User: How does a small helical protein grip a surface that is mostly greasy, yet edged with charge? The target is a HIT domain-containing protein from the Patescibacteria group. Its site offers isoleucine, valine, leucine and phenylalanine side chains, with lysines and acids among them and some backbone open to hydrogen bonds. Oil alone would ignore the polar parts, and charge alone would waste the greasy ones. The binder is a 90-residue minibinder that uses its first and fourth helices. All structures and outcomes here are computed, not measured, so the binding effects are plausible predictions and no more.

Target sequence: MEDTIFMKIVRREIPAEIVYEDADTLAFLDVKPTTPGHTLVMPKKLAENIFDVEEKDLEAVMRTVRKIAPAVRDAVGAHGVHINSNHGEAAGQLVPHLHFHIIPRLSREEFSNWPQKNYLAGVAAEIAAKIRANLA

Starting binder sequence, the first parent: SSKRAYLNFLLRQQDRMVDARKKFEAGKISAEEAKKRALETIEEAYEKGKEEDKEDFAEALKIIDDNEELSLDQLEQIKNIVGYVILSNI

The predicted pose of the binder on its target:
Amino acid sequence: MEDTIFMKIVRREIPAEIVYEDADTLAFLDVKPTTPGHTLVMPKKLAENIFDVEEKDLEAVMRTVRKIAPAVRDAVGAHGVHINSNHGEAAGQLVPHLHFHIIPRLSREEFSNWPQKNYLAGVAAEIAAKIRANLA
Amino acid sequence: SSKRAYLNFLLRQQDRMVDARKKFEAGKISAEEAKKRALETIEEAYEKGKEEDKEDFAEALKIIDDNEELSLDQLEQIKNIVGYVILSNI
Repeated sequence: MEDTIFMKIVRREIPAEIVYEDADTLAFLDVKPTTPGHTLVMPKKLAENIFDVEEKDLEAVMRTVRKIAPAVRDAVGAHGVHINSNHGEAAGQLVPHLHFHIIPRLSREEFSNWPQKNYLAGVAAEIAAKIRANLA
Repeated sequence: SSKRAYLNFLLRQQDRMVDARKKFEAGKISAEEAKKRALETIEEAYEKGKEEDKEDFAEALKIIDDNEELSLDQLEQIKNIVGYVILSNI
């Protein structure tokens, strides 16, 4: 039996503050939030991450994210949300069950900027060509 | 990673509590055996748990220590404490 922490929440084996549920998706509060209202959204059908999820299941999750993000933002008086998802251990994925974070933000100062780097000459074009080749 | 290993450890403790409760409810183990399994599970969780999680496991140990026998509701309460620790580490 495939089992993850999130499947246990779907089955109500682990209690959580569920804020939304439909036939395909579940959303609940993170218990150690980055900011108040930090919400996790996931498909009920098990998929590990972006690399193995079926398109229809990903679409259902993103529809739920779109639907509930305004409610999450407004519930805590936030002025925006950060939405992210980690895919693979190297990217910081801990639970092997696809999920998206909705993290309310009151201001830009709450969020660290992504590091910015420069390419050496020609490297960007080489990488872009490799990406296109892999898509063929 | 050590984070994934810790979550797997916690999930094993959760599964032990689920199993003990299920078997006690079904009459397959005695109240004495159910308490013994709960104690072994939570003592291991306390001993090997992260410092920040020890207070939660101590709460579970108190439920076990304060009661000569554990009810189904108390076994569920202990299981849910482990569940909370799991969620706090994701």

The first candidate carries the mutation L7F, on the binder's helix 1. What does a ring do in place of leucine?

Reply: It scores below the parent. L7 rests against I5 and L94 of the target, greasy on greasy. The model can't place F7 with confidence, so its contacts are unclear. Perhaps a purely greasy ring gains too little here to make up for leucine's settled fit. L7 stays.

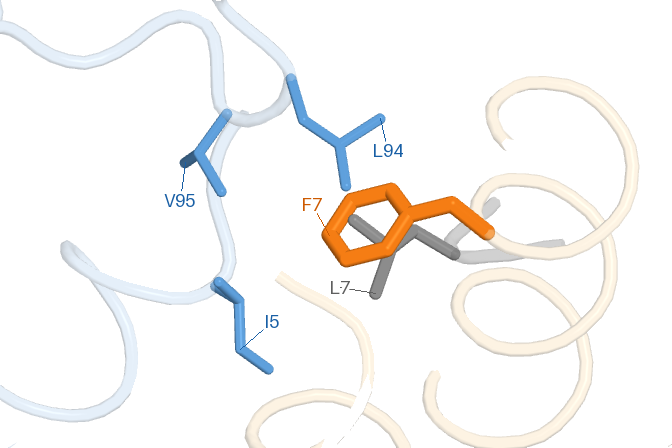
The L7F mutation, with the old side chain in gray, the new one in orange and the target's I5, L94 and V95 in blue. Here and below, any dashes link polar atoms that lie close in one sampled model; the text counts only contacts that most of the models share.

User: Now K79Q, on helix 4 of the binder. It removes a positive charge but keeps a polar side chain.

Reply: Predicted binding is about the same. The side chain of K79 hydrogen-bonds to the backbone of the target's E13, and Q79 makes the same bond. That suggests the bond matters here more than the charge, since glutamine is neutral. With no gain, the parent keeps K79.

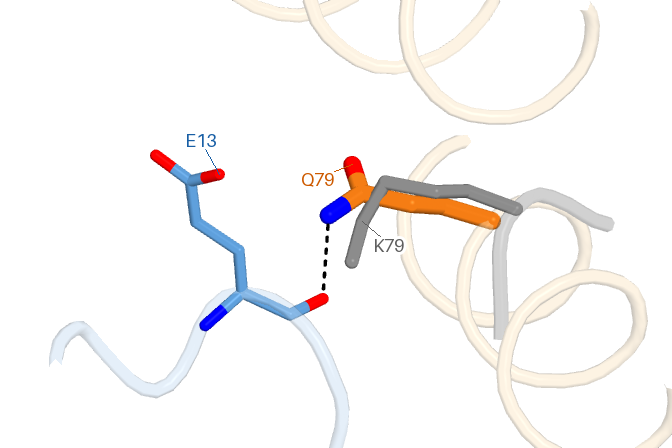
The K79Q mutation beside the target's E13.

User: Next is Q14H, on the binder's helix 1, one polar side chain for another. Does the ring matter?

Reply: This candidate scores above the parent. Q14 only packs against I14 of the target. H14 keeps that contact, adds K8 and E13, and hydrogen-bonds through its side chain to K8 and to the backbone of E13. A likely reason is that histidine is both flat and polar, so it can suit a greasy neighbor and polar ones together. Q14H is carried forward.

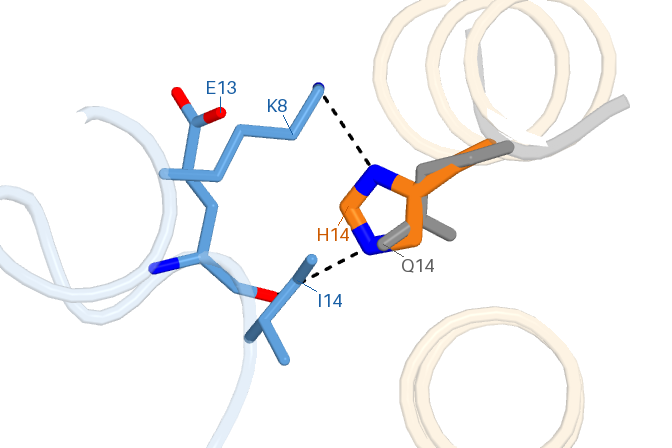
The Q14H mutation with the target's K8, E13 and I14.

User: With H14 in the parent, the next mutation is K3R, near the start of helix 1. The positive charge stays and the side chain gets bulkier.

Reply: The model sees no real difference. K3 has only a marginal contact with the target's L94, while R3 lies against it more fully. Extra contact with a single leucine, at the edge of the interface, may simply be worth little. K3 remains.

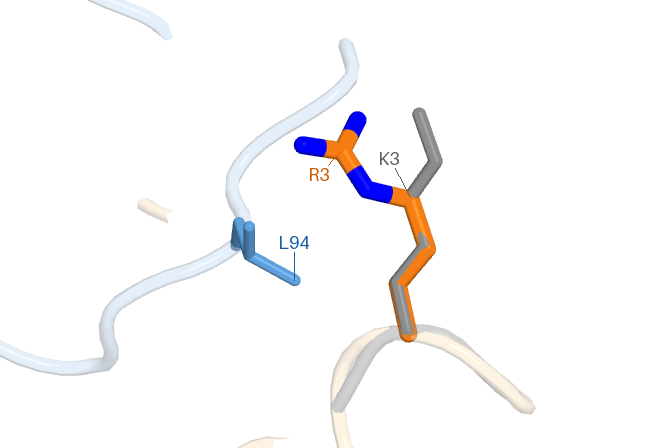
The K3R mutation next to the target's L94.

User: What about N80M, on helix 4? It trades a compact polar side chain for a long, flexible, greasy one.

Reply: It is much less likely to bind, by the model. N80 sits against P15 of the target. M80 has no position the model trusts, so even that contact can't be counted on. The longer side chain may not fit where asparagine does, though the contacts alone can't settle it. The parent keeps N80.

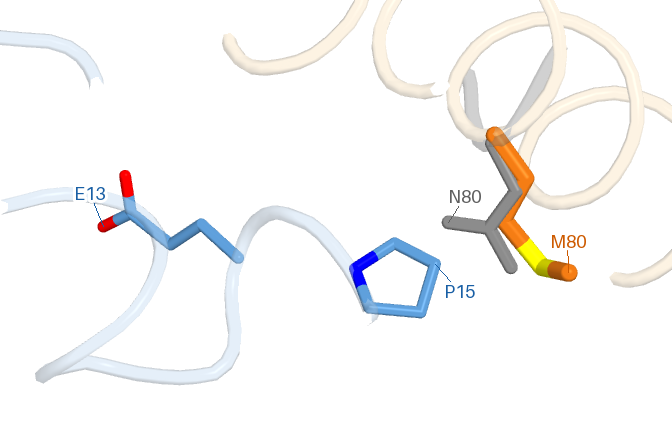
The N80M mutation near the target's E13 and P15.

User: Then D15W, on helix 1, one residue along from H14. An acid gives way to the largest aromatic side chain.

Reply: Predicted binding is far weaker. D15 forms a salt bridge with the target's K8, and W15 finds no lasting contact in its place. The neighboring H14 also loses its hydrogen bond and its packing with K8. Tryptophan has no negative charge to offer a lysine, which probably accounts for part of the drop. D15 stays.

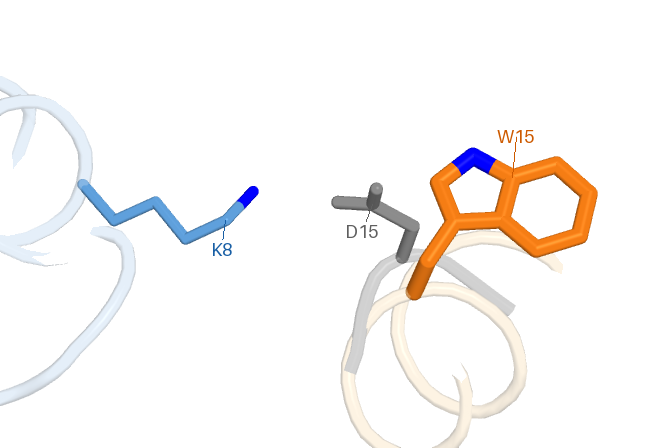
The D15W mutation beside the target's K8.

User: S88K is next, near the end of helix 4. A small polar residue becomes a long, positively charged one.

Reply: It comes out level with the parent. S88 touches K32 of the target, and K88 touches both K32 and V31. The longer side chain reaches further, as its size would suggest, but the added contact brings no predicted gain. S88 is kept.

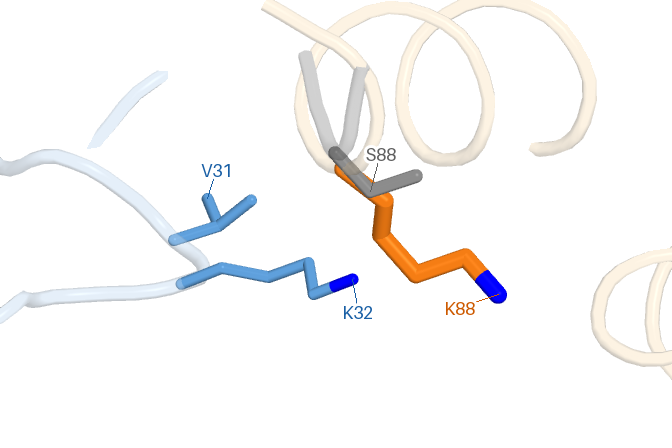
The S88K mutation with the target's V31 and K32.

User: Now V18H, further along helix 1, one turn on from H14. A greasy side chain becomes a polar ring.

Reply: This one scores above the parent. V18 has no steady contact with the target, whereas H18 packs against E13. Histidine is polar and can carry a positive charge, so an acidic neighbor plausibly suits it better than it suits valine. There are losses elsewhere: H14 gives up its contacts with K8, and I90 of the binder no longer touches I5. The balance is still favorable, and V18H joins Q14H in the parent.

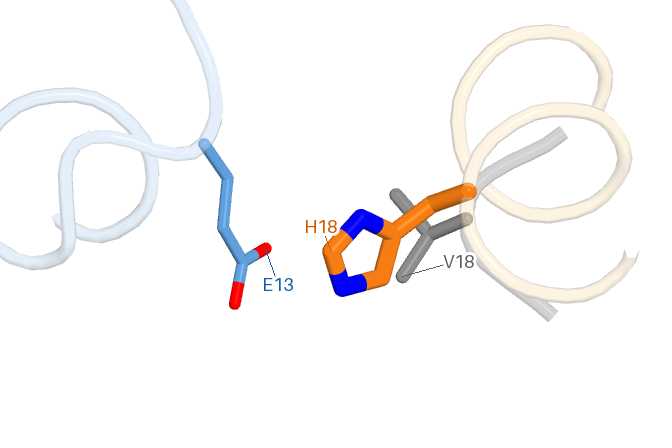
The V18H mutation beside the target's E13.

User: Back to position 88, this time with S88Y. The newcomer is large and aromatic.

Reply: Predicted binding is much weaker, even though the residue itself gains contacts. S88 touches only K32. Y88 touches K32 and V31, and its backbone hydrogen-bonds to K32. But the binder's Y84 loses its packing on V31. A bulky ring at 88 may be crowding out that neighbor. The parent keeps S88.

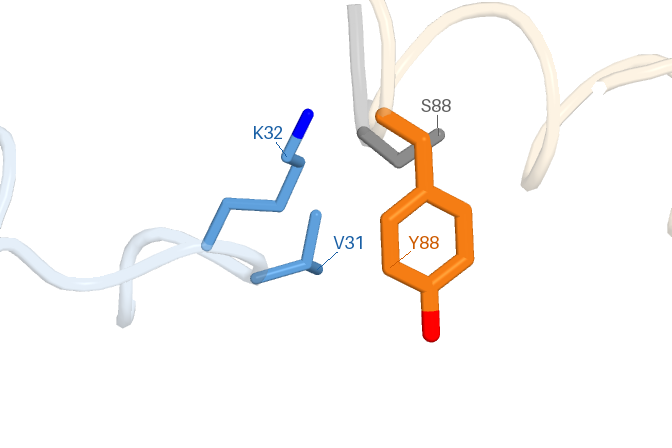
The S88Y mutation near the target's V31 and K32.

User: And Y84 itself? The candidate is Y84I, on the same helix, which swaps the ring for a smaller greasy side chain.

Reply: It falls far below the parent. Y84 packs against V31 of the target, and I84 makes no steady contact at all. Isoleucine is just as happy among greasy neighbors, so the likelier problem is size: it seems too small to do the ring's work. Y84 stays.

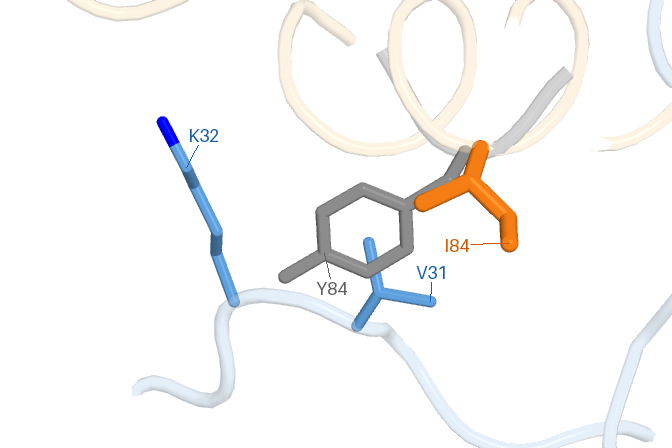
The Y84I mutation with the target's V31 and K32.

User: L87I looks gentler. It is also on helix 4, and both side chains are greasy and equal in size, but isoleucine branches closer to the backbone.

Reply: Even so, the candidate is less likely to bind, by the model. L87 packs against I14 and V31 of the target, while I87 keeps only V31. The changed branching may leave isoleucine poorly shaped to reach both. L87 is retained.

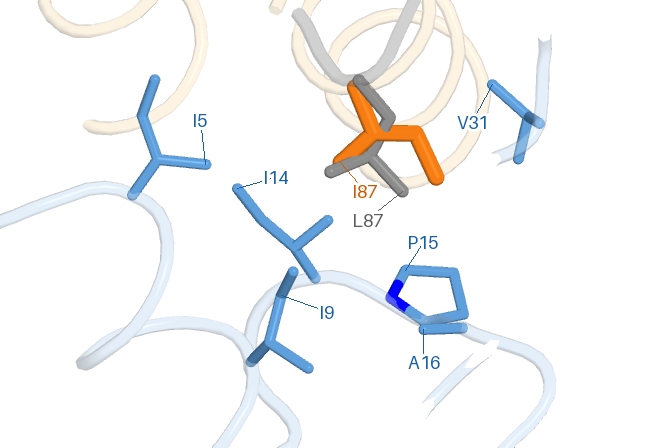
The L87I mutation among the target's I5, I9, I14, P15, A16 and V31.

User: Position 7 again, now as L7Y. The parent still has leucine there, and tyrosine is a ring with a hydroxyl.

Reply: Predicted binding is stronger. L7 packs against I5 and L94. Y7 keeps both, adds V95 and P96, and its side chain hydrogen-bonds to the backbone of I5. Nearby, the binder's L87 gains I5 and F28, and I90 gains L94, while I86 loses I14. Tyrosine can be greasy along its ring and polar at its tip, which seems to match this mixed patch. L7Y enters the parent alongside H14 and H18.

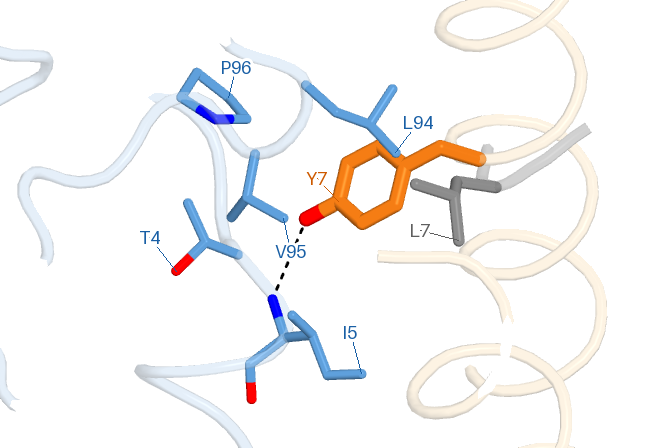
The L7Y mutation with the target's T4, I5, L94, V95 and P96.

User: The next mutation is I90F, at the binder's last residue, in the loop after helix 4. A greasy side chain becomes a larger, flat one.

Reply: It scores below the parent. I90 touches F6, L94 and V95 of the target, and F90 holds on to L94 alone. The binder's L87 shifts too, gaining I9 but losing I14 and F28. The stiff ring may fit this spot less well than isoleucine does. I90 stays.

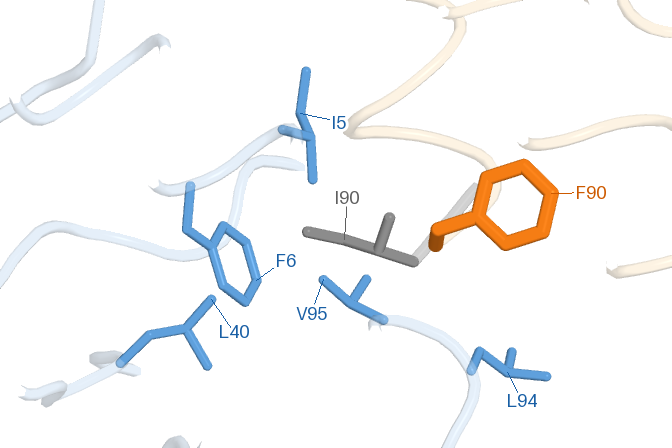
The I90F mutation near the target's I5, F6, L40, L94 and V95.

User: Then Y7F, which removes only the hydroxyl from the parent's Y7.

Reply: Predicted binding drops a long way. F7 still packs against I5, L94 and V95, but it loses P96 and the hydrogen bond to the backbone of I5. Around it, L87 trades F28 for I9, and I90 lets go of L94. D15 also moves away from the target's D3, a fellow acid, and that relief doesn't rescue the candidate. Since only the hydroxyl was removed, it appears to be what makes the ring worthwhile. Y7 is kept.

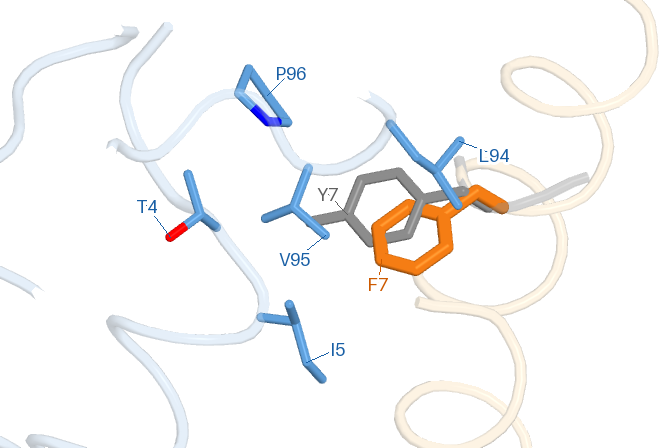
The Y7F mutation beside the target's T4, I5, L94, V95 and P96.

User: What of H14R? Arginine is longer than histidine and firmly positive.

Reply: The candidate scores far below the parent. H14 packs against E13 and I14. R14 keeps I14 and hydrogen-bonds to the backbone of E13, but it also lies against K8, another positive charge. Elsewhere L11 loses I5 and H18 loses E13, while L87 gains I9 and D15 moves away from D3. Repulsion between R14 and K8 is a reasonable suspect, though the other shifts may share the blame. H14 stays.

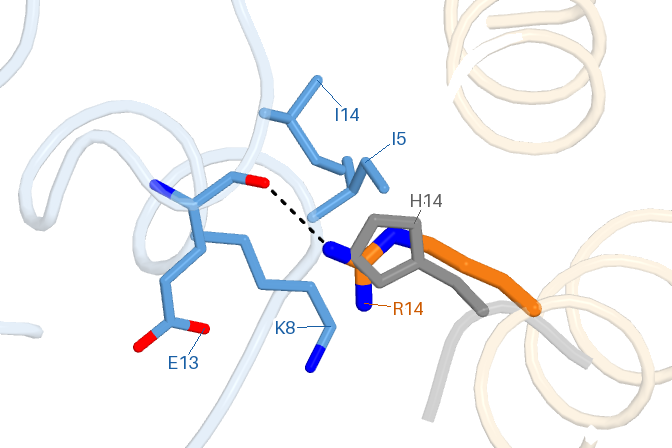
The H14R mutation with the target's I5, K8, E13 and I14.

User: And H14F, which keeps a ring at that position but removes its polarity?

Reply: There is little to separate it from the parent. F14 still packs against I14 and swaps E13 for K8. L87 gains I9 but loses I14 and F28. An uncharged ring seems acceptable here, perhaps because I14 is greasy. As nothing is gained, H14 remains.

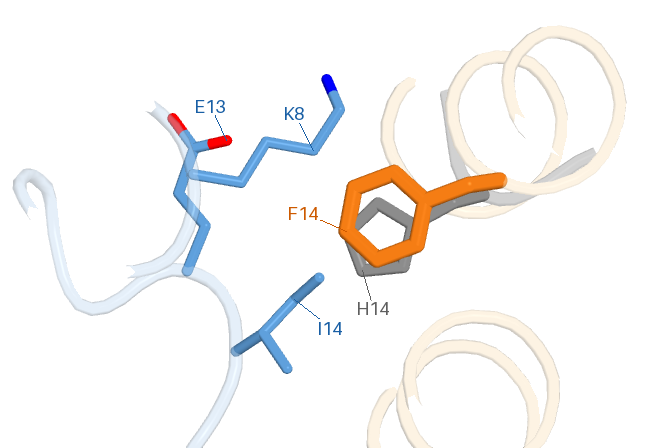
The H14F mutation near the target's K8, E13 and I14.

User: L87E sounds drastic: an acid in place of a leucine that faces greasy residues.

Reply: Yet it scores about level with the parent. L87 touches I5, I14, F28 and V31, and E87 loses only F28. A charge among greasy side chains would normally be expected to cost something, and the contacts don't explain why the model sees so little change. The parent keeps L87.

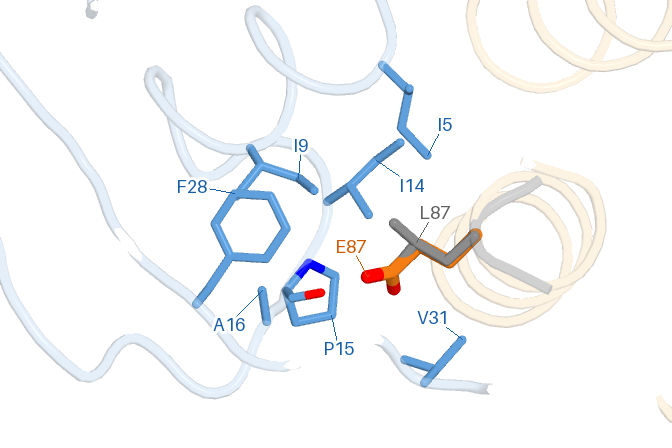
The L87E mutation among the target's I5, I9, I14, P15, A16, F28 and V31.

User: Finally S88E, which puts a negative charge where the target has K32.

Reply: It makes no clear difference. E88 touches K32, just as S88 does, and no salt bridge appears. K3 gains contact with L94, and L87 loses F28. Opposite charges could have helped, but contact without a salt bridge may add little. S88 stays.

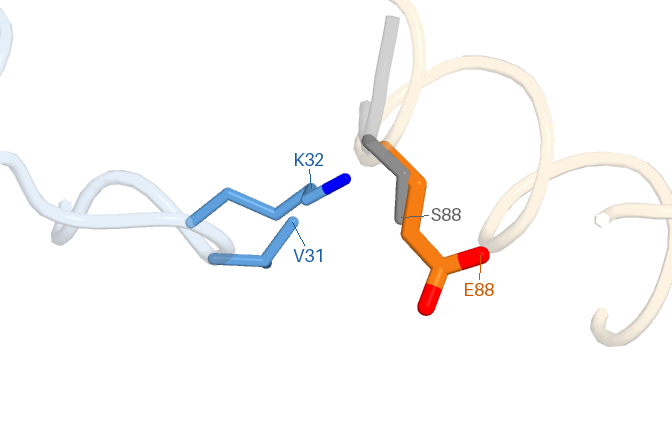
The S88E mutation with the target's V31 and K32.

User: So which design is the overall best?

Reply: The parent carrying L7Y, Q14H and V18H. It scores far above the starting design, and its modelled interface is confident. S1 now hydrogen-bonds to E89, and D15 keeps its salt bridge with K8 despite lying near D3.

Final binder sequence: SSKRAYYNFLLRQHDRMHDARKKFEAGKISAEEAKKRALETIEEAYEKGKEEDKEDFAEALKIIDDNEELSLDQLEQIKNIVGYVILSNI

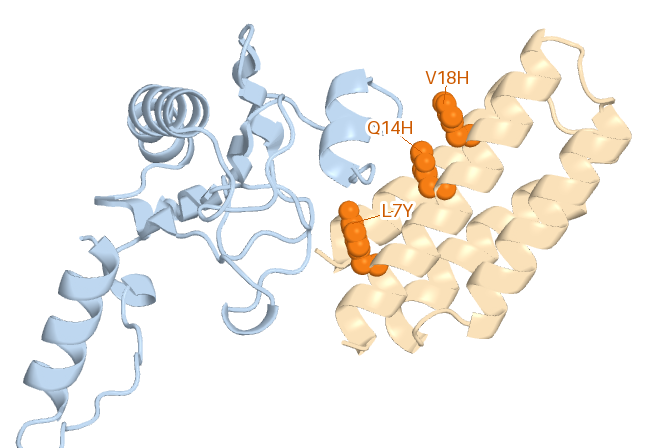
The whole complex, with the target in pale blue, the binder in pale orange and the changed residues Y7, H14 and H18 as orange spheres.

User: What does this target want from a binder, then?

Reply: The predictions favor side chains that are greasy and polar at once. At position 7, facing I5 and the stretch from L94 to P96, they favor tyrosine: leucine is weaker, and phenylalanine fails both times. At 14, a ring over I14 does well, histidine or phenylalanine alike, while arginine near K8 is best avoided. At 18, histidine beside E13 beats valine, the only comparison made.

Helix 4 needs its shapes respected. Y84 should keep its ring on V31, and N80 should not become methionine. Position 87 accepts leucine or, puzzlingly, glutamate, but not isoleucine. At 88, serine, lysine and glutamate are equivalent, while tyrosine does harm. I90 is preferred to phenylalanine against F6, L94 and V95.

For the polar contacts, keep an acid at 15 for K8; tryptophan there is costly. Position 79 needs a side chain that can bond to the backbone of E13, and lysine or glutamine will do. Position 3 takes lysine or arginine equally. Above all, more contact is not always better: Y88 gains some of its own and still scores far worse.